# Reading the interface of a minibinder and a CYTH domain protein

The surface our binder covers is a largely hydrophobic patch formed by a helix and neighbouring strands, with a lysine-bearing loop at one edge. It belongs to a CYTH domain-containing protein from Candidatus Yanofskybacteria, and the 84-residue binder lays two helices across it. All structures and binding effects here come from computation, not from measurement.

Target sequence: MKNIEFKVSLGDKIVSPGKLKNLGAVYEGRLTQRDIYFNCKKGRIKLRFLNGKKAELIFYKRADNKKSRVSNYQILEMGLAYARPILSILNQSLGKRATVEKSRELWVYKHTRIHLDRVKKLGNYLELETAIGGISWKNGMAEHLKVKSGLGLNIFKSVSESYEDLIKFLNN

Starting binder: MKSKKKKKKKKKKKKKLDELLEEAIEILIQMVRFYRKFKKFVNKNKSSPDNSPELKKIPEAIFKIFFFQFKDIMDKIKEELKKQ

Predicted complex (target, then binder):
């Protein structure tokens, strides 16, 4: 329970920089992510390319019971000299499950990260992550709701699926 | 009649165990394929001084993932055998 999370589909629409600035959010940058997911019977494995300059091999484990939380952990950072051959080797040994390519624009309002994602083949999305590790749940929820209201997100369809799941559904 | 029902249940159990065993074999084949291709990659790059931590850490990370998958399958096989 470290974050309050929310995602909506924007379709072809955008959230203007004006709305973000009026909320009091601060622009923090843009990055490009290309995530290649590989077949995996338990958990998730992906190779993430960041800004075309470096990569991360990422594996998540799912909790076996309700007492455990889903853990994300980075296994290994690597340069492209290793990542490109490893991509090929993993594809040939495990098989590719999906590719998710996105441009992510980051804005920050207090404890809330606002991700404006342009996801190849899926369209535009907005993700909110309100960190509650250093504030009360009540204050975190109030901040979270202020951001949702301030950006007018109520008119958009909320999305519980991951981009990987949505890409796989589309390719069906 | 009762013999028929017992045979059908036994056949269904045998089919699930066979599928789990095939999955275990698939993981081992994937491990061997990864090892061979990674070794070939390392050999082609032998001209570089080869004390890069990545050359040790990459196969370690990948084999941890394979072992996690394999352990999960073995646990399922063990559970299936207890149903006898």
């Amino acid at each position: 329970m470290k974050n309050i999370e929310f995602k909506v589909s924007l379709g072809d629409k955008i959230v203007s920089p004006g709305k973000l600035k009026n909320l009091g959010a601060v622009y923090e940058g843009r990055l490009t992510q290309r995530d290649i997911y590989f077949n995996c019977k338990k958990g998730r494995i992906k190779l993430r390319f960041l800004n075309g300059k470096k990569a991360e091999l990422i594996f998540y484990k799912r909790a076996d019971n309700k007492k455990s939380r889903v853990s994300n952990y980075q296994i290994l950072e690597m340069g492209l000299a290793y990542a490109r051959p490893i991509l090929s080797i993993l594809n040939q040994s495990l098989g590719k499950r999906a590719t998710v390519e996105k441009s992510r624009e980051l804005w920050v309002y207090k404890h809330t990260r606002i991700h404006l994602d342009r996801v190849k083949k899926l369209g535009n999305y907005l993700e909110l992550e309100t960190a509650i590790g250093g504030i009360s749940w009540k204050n975190g929820m109030a901040e979270h709701l202020k951001v949702k209201s301030g950006l007018g997100l109520n008119i958009f369809k909320s999305v519980s699926e991951s981009y990987e799941d949505l890409i796989k559904f589309l390719n069906n | 009649m009762k013999s028929k029902k017992k045979k059908k249940k036994k056949k269904k159990k045998k089919k699930k165990l066979d599928e789990l065993l095939e999955e275990a074999i698939e993981i081992l084949i994937q491990m061997v394929r990864f090892y061979r291709k990674f070794k070939k990659f390392v050999n082609k790059n032998k001209s570089s001084p080869d004390n890069s931590p990545e050359l040790k850490k990459i196969p370690e990370a990948i084999f941890k993932i394979f072992f996690f998958q394999f352990k999960d399958i073995m646990d399922k096989i063990k559970e299936e055998l207890k149903k006898q």

Each step mutates the best design so far and is judged against it.

## Step 1: K37M, F66V and F68Y

On the binder's first helix, K37 touches target I89 and hydrogen-bonds to Q92. On its second, F66 meets target L94, and F68 lies against target K42, F59 and K61. Might these mutations make it a weaker binder?

Prediction: Yes, much weaker. No reliable bound arrangement emerges, and we cannot tell which mutation is responsible. We keep the starting design.

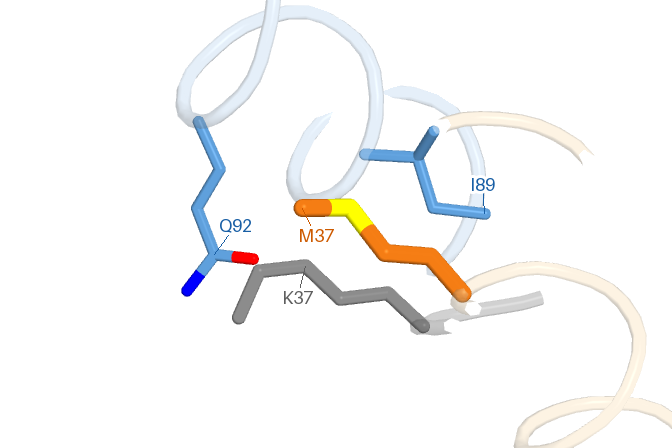
K37M beside target I89 and Q92, with the old side chain gray, the new one orange and target residues blue. Dashes in these pictures mark polar contacts in a single prediction; the description keeps to bonds found in a majority of the models.

## Step 2: E54R, K57R and F66H

All three sit on the second helix. Binder E54 touches target M78 and Y82 and hydrogen-bonds to the G79 backbone, while binder K57 rests on target L76 and F66 on L94. Do these mutations improve recognition of the target?

Prediction: No, recognition worsens sharply, and the binder's placement becomes uncertain. Reversing a charge or putting a polar ring against leucine could each be costly. We discard all three.

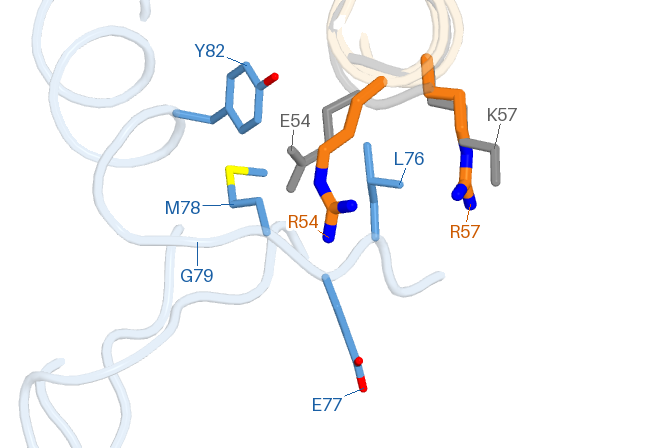
E54R and K57R near target L76, M78, G79 and Y82.

## Step 3: I58V

Binder I58, on the second helix, nestles among target L76, M78, Y82 and I86. Does I58V weaken the interaction?

Prediction: Yes, it weakens, and no dependable bound structure appears. Valine is only one carbon smaller, which suggests that this hydrophobic hollow needs filling closely. Isoleucine stays.

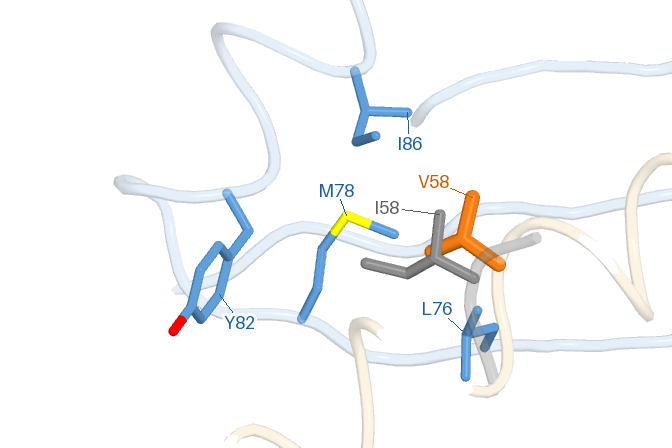
I58V among target L76, M78, Y82 and I86.

## Step 4: F68M

Return to binder F68, against target K42, F59 and K61. Is the F68M variant worse at binding than the best design so far?

Prediction: No, it is about equivalent. Methionine keeps target F59 and reaches Y73, while the salt bridge to target K42 passes from binder D72 to E23. A flexible hydrophobic chain apparently can replace the ring, but without a gain we retain F68.

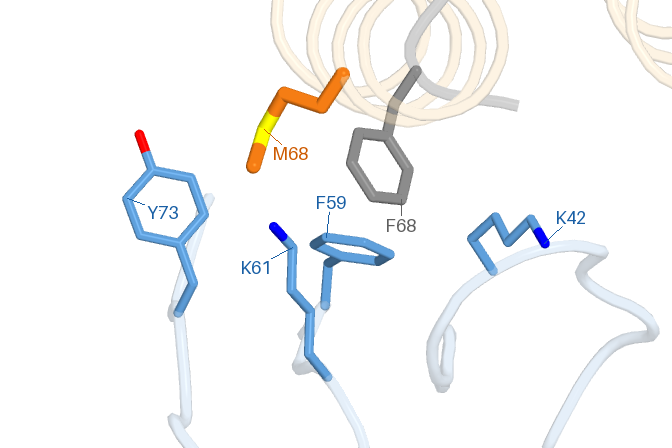
F68M with target K42, F59, K61 and Y73.

## Step 5: F41W

Binder F41, on the first helix, covers Y82 and P85 of the target helix. Might F41W leave us with a weaker binder?

Prediction: Not weaker; stronger, in fact. Tryptophan touches the same residues, so the contacts offer no clear explanation. F41W is carried forward.

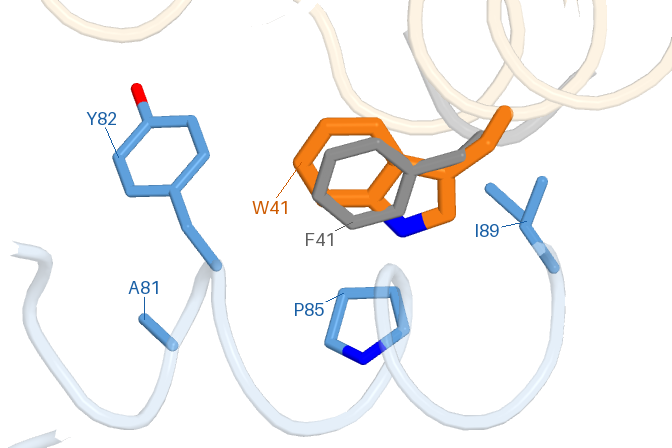
F41W beside target A81, Y82, P85 and I89.

## Step 6: E26N

Binder E26, on the first helix, only grazes K41 in the target loop. Does E26N confer improved recognition?

Prediction: No, recognition worsens. Asparagine makes no lasting contact, although binder E23 now pairs with target K41 and Q69 engages target K42. Removing negative charge near lysines may matter, but the contacts leave the cause open. We keep E26.

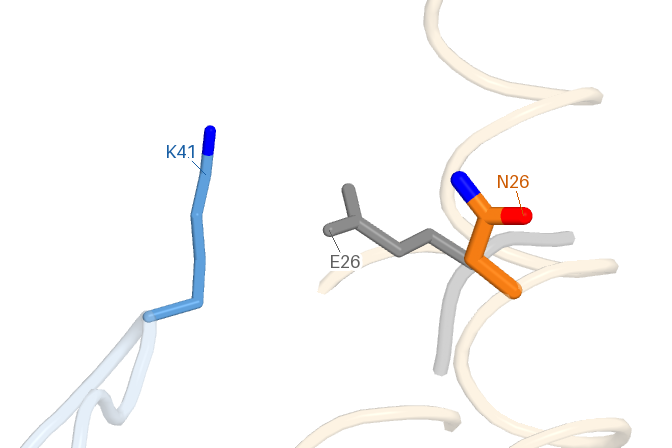
E26N near target K41.

## Step 7: R33Y, F34Y and F66W

On the binder's first helix, R33 brushes target S93 and F34 sits on I89 and L90. Binder F66 still meets target L94. Do these mutations weaken the interaction?

Prediction: Yes, severely, with no trustworthy docking left. An added hydroxyl or a bulkier ring might fit poorly against these aliphatic residues, though neither is tested alone. None is kept.

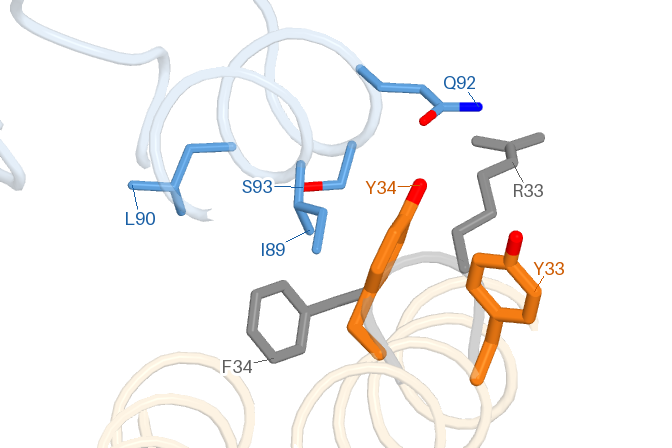
F34Y and R33Y near target I89, L90, Q92 and S93.

## Step 8: K37L

Binder K37 lies along target I89 and Q92, hydrogen-bonding to the latter. Is the K37L variant worse at binding?

Prediction: No, it is better. Leucine keeps both neighbours without that bond, and binder R33 gains a hydrogen bond to the Q92 backbone. A nonpolar side chain probably suits target I89 better than a charged one. K37L joins the design.

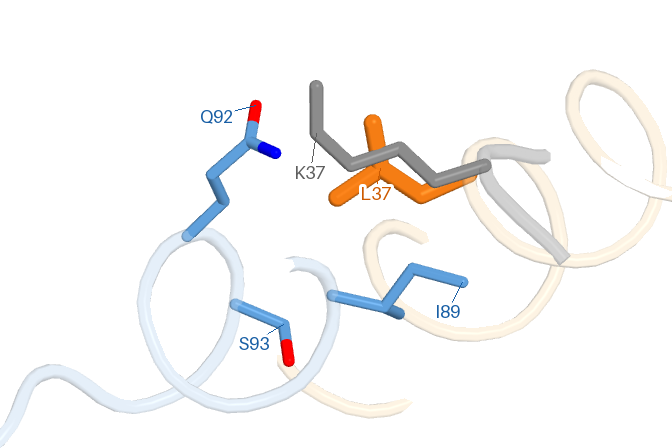
K37L beside target I89, Q92 and S93.

## Step 9: E23D, A61F and D72V

Binder E23, on the first helix, currently has no stable partner. On the second, A61 scarcely reaches target L57 and L76, and D72 touches target K42. Might this combination make a weaker binder?

Prediction: No, a stronger one. Binder F61 spreads across target strand residues L57, I58, F59, Q74, I75 and L76. Binder D23 forms a salt bridge with target K41, V72 and I73 touch target K42, and R33 loses its new hydrogen bond. Filling the space over the strands is a plausible cause, but the credit cannot be divided. All three go forward.

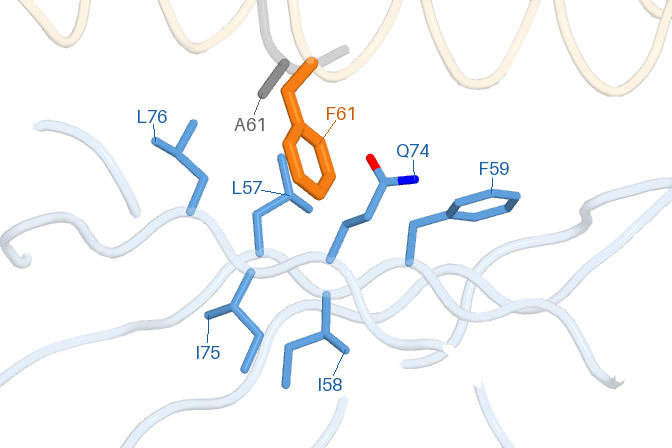
A61F over target L57, I58, F59, Q74, I75 and L76.

## Step 10: L37I

Binder L37 rests on target I89 and Q92. Does L37I improve recognition?

Prediction: No; recognition is essentially unaffected. Isoleucine keeps both contacts and adds target S93, so the branching of this nonpolar chain seems unimportant. Leucine remains.

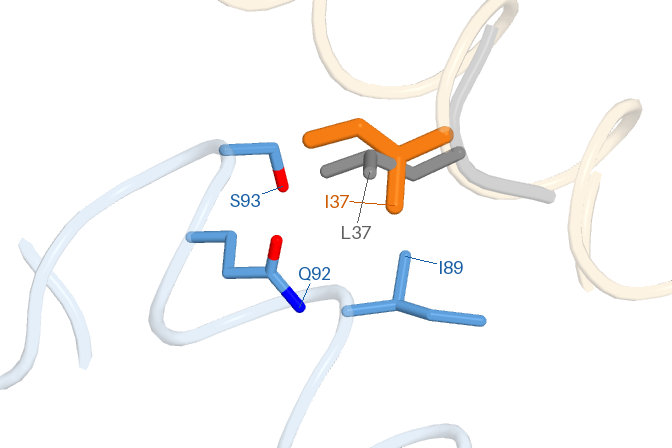
L37I beside target I89, Q92 and S93.

## Step 11: Q69L

Binder Q69, on the second helix, touches target loop residues C40, K41 and K42, hydrogen-bonding to the backbone of both lysines. Does Q69L weaken the interaction?

Prediction: Yes, greatly. Leucine touches target K42 and F59 but cannot make those bonds. Binder I27 also loses target K41, and binder F61 loses target I58 and F59. The glutamine amide likely anchors this edge, and we keep it.

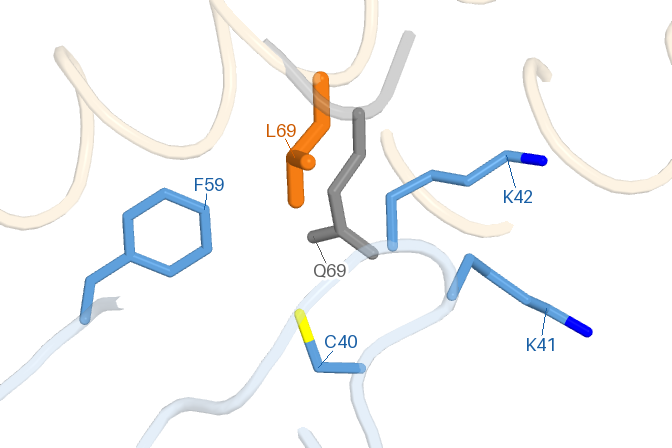
Q69L with target C40, K41, K42 and F59.

## Step 12: E26I, Q30S and I73A

Binder E26 now forms a salt bridge with target K41. Along the same helix Q30 meets target L94, while I73 on the second touches target K42. Is the variant with these mutations worse at binding?

Prediction: No, it is roughly equivalent. Binder I26 and A73 have no steady partners, but S30 hydrogen-bonds to the target S93 backbone, and binder K76 no longer crowds the like-charged target K42. Gains may offset losses, or these contacts may matter little. The design stays unchanged.

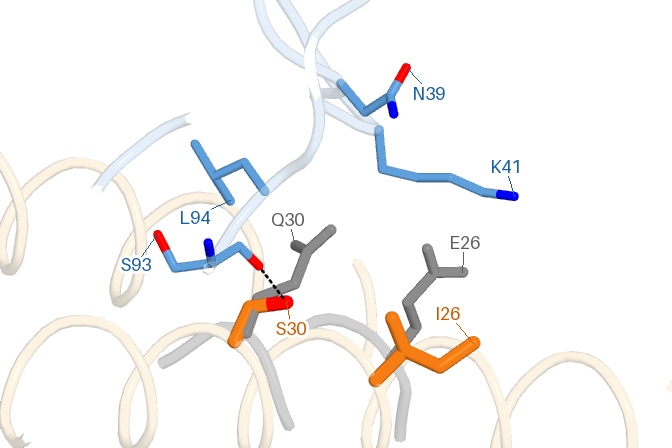
Q30S and E26I near target N39, K41, S93 and L94.

## Step 13: F34D, F66N and F68L

Binder F34 covers target I89 and L90, F66 covers L94, and F68 adjoins target K42, F59 and K61. Might replacing these rings give a weaker binder?

Prediction: Yes, far weaker, with no convincing bound arrangement. Polar groups facing hydrophobic residues are likely suspects. Every variant altering F66 has fared this badly, but always alongside other mutations. The rings stay.

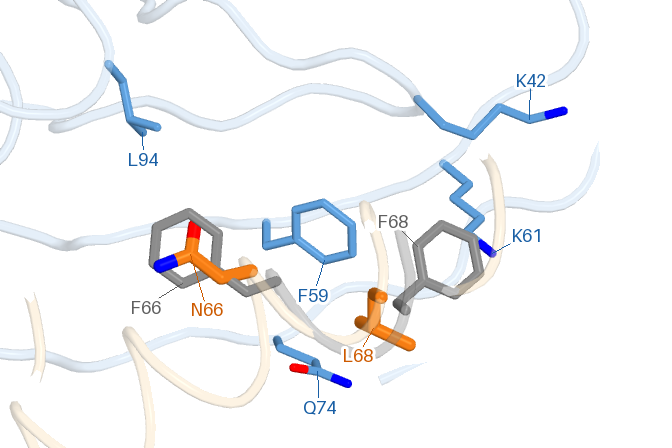
F68L and F66N near target K42, F59, K61, Q74 and L94.

## Step 14: L37N, W41Y and F61H

Binder L37 touches target I89 and Q92, W41 covers Y82, P85 and I89, and F61 spans the target strands. Do these mutations improve recognition?

Prediction: No, recognition declines. Binder N37 trades its packing for a hydrogen bond to target S93, Y41 loses Y82, and H61 retains only target L57, Q74 and L76. Together they probably give up too much hydrophobic contact, and we drop them.

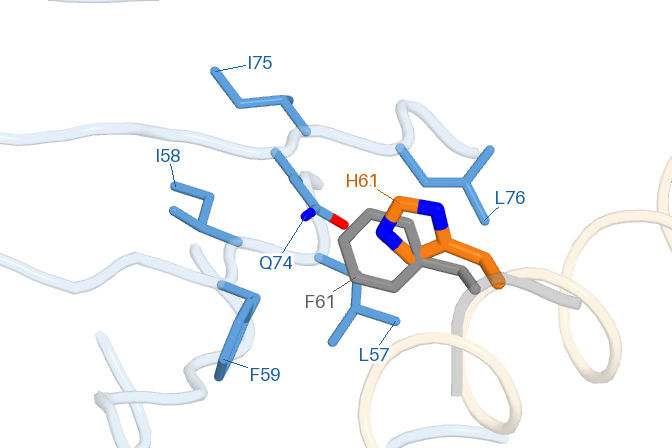
F61H over target L57, I58, F59, Q74, I75 and L76.

## Step 15: W41L

Binder W41 lies over target Y82, P85 and I89. Does W41L weaken the interaction?

Prediction: No, it is essentially unaffected. Leucine holds target P85 and I89. Target Y82 loses contact with binder positions 41 and 58 but gains it with S52, and binder E54 picks up target M78. Since leucine matches tryptophan, size alone cannot explain the gain in step 5. We retain W41.

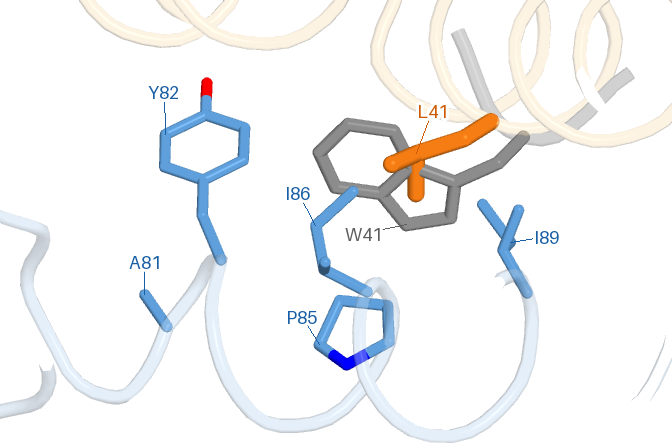
W41L beside target A81, Y82, P85, I86 and I89.

## The resulting design

The best design overall comes from step 9 and carries E23D, K37L, F41W, A61F and D72V. It is predicted to bind far better than the start, with a confidently modelled interface.

Final binder: MKSKKKKKKKKKKKKKLDELLEDAIEILIQMVRFYRLFKKWVNKNKSSPDNSPELKKIPEFIFKIFFFQFKVIMDKIKEELKKQ

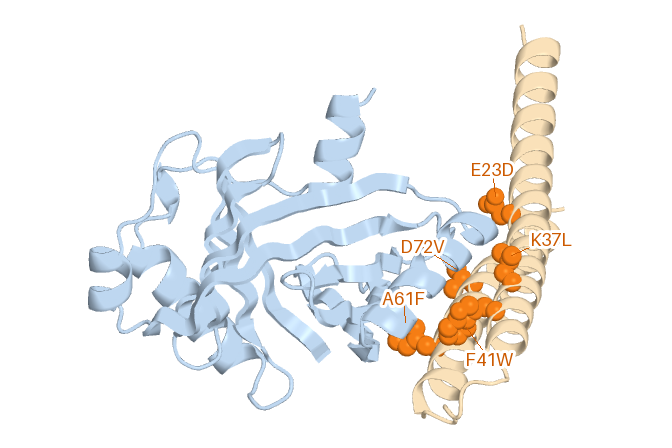
The whole final complex, with the target pale blue, the binder pale orange and side chains that differ from the start as orange spheres.

## What this target wants

Along the target helix, the predictions favor nonpolar side chains: leucine or isoleucine at binder position 37 against target I89, and tryptophan or leucine at 41 over target P85. Between that helix and the strands, they favor isoleucine over valine at binder position 58.

Over the strands, they favor phenylalanine at binder position 61, though it arrives together with D23 and V72, and accept phenylalanine or methionine at 68. At the target's lysine loop, they favor glutamine at binder position 69, whose amide bonds to the backbone.

The predictions argue against shrinking binder I58, making Q69 hydrophobic, or putting asparagine at 26. Replacing binder F34 or F66, or adding polar groups over the hydrophobic patch, also looks risky, although that evidence comes only from combined mutations.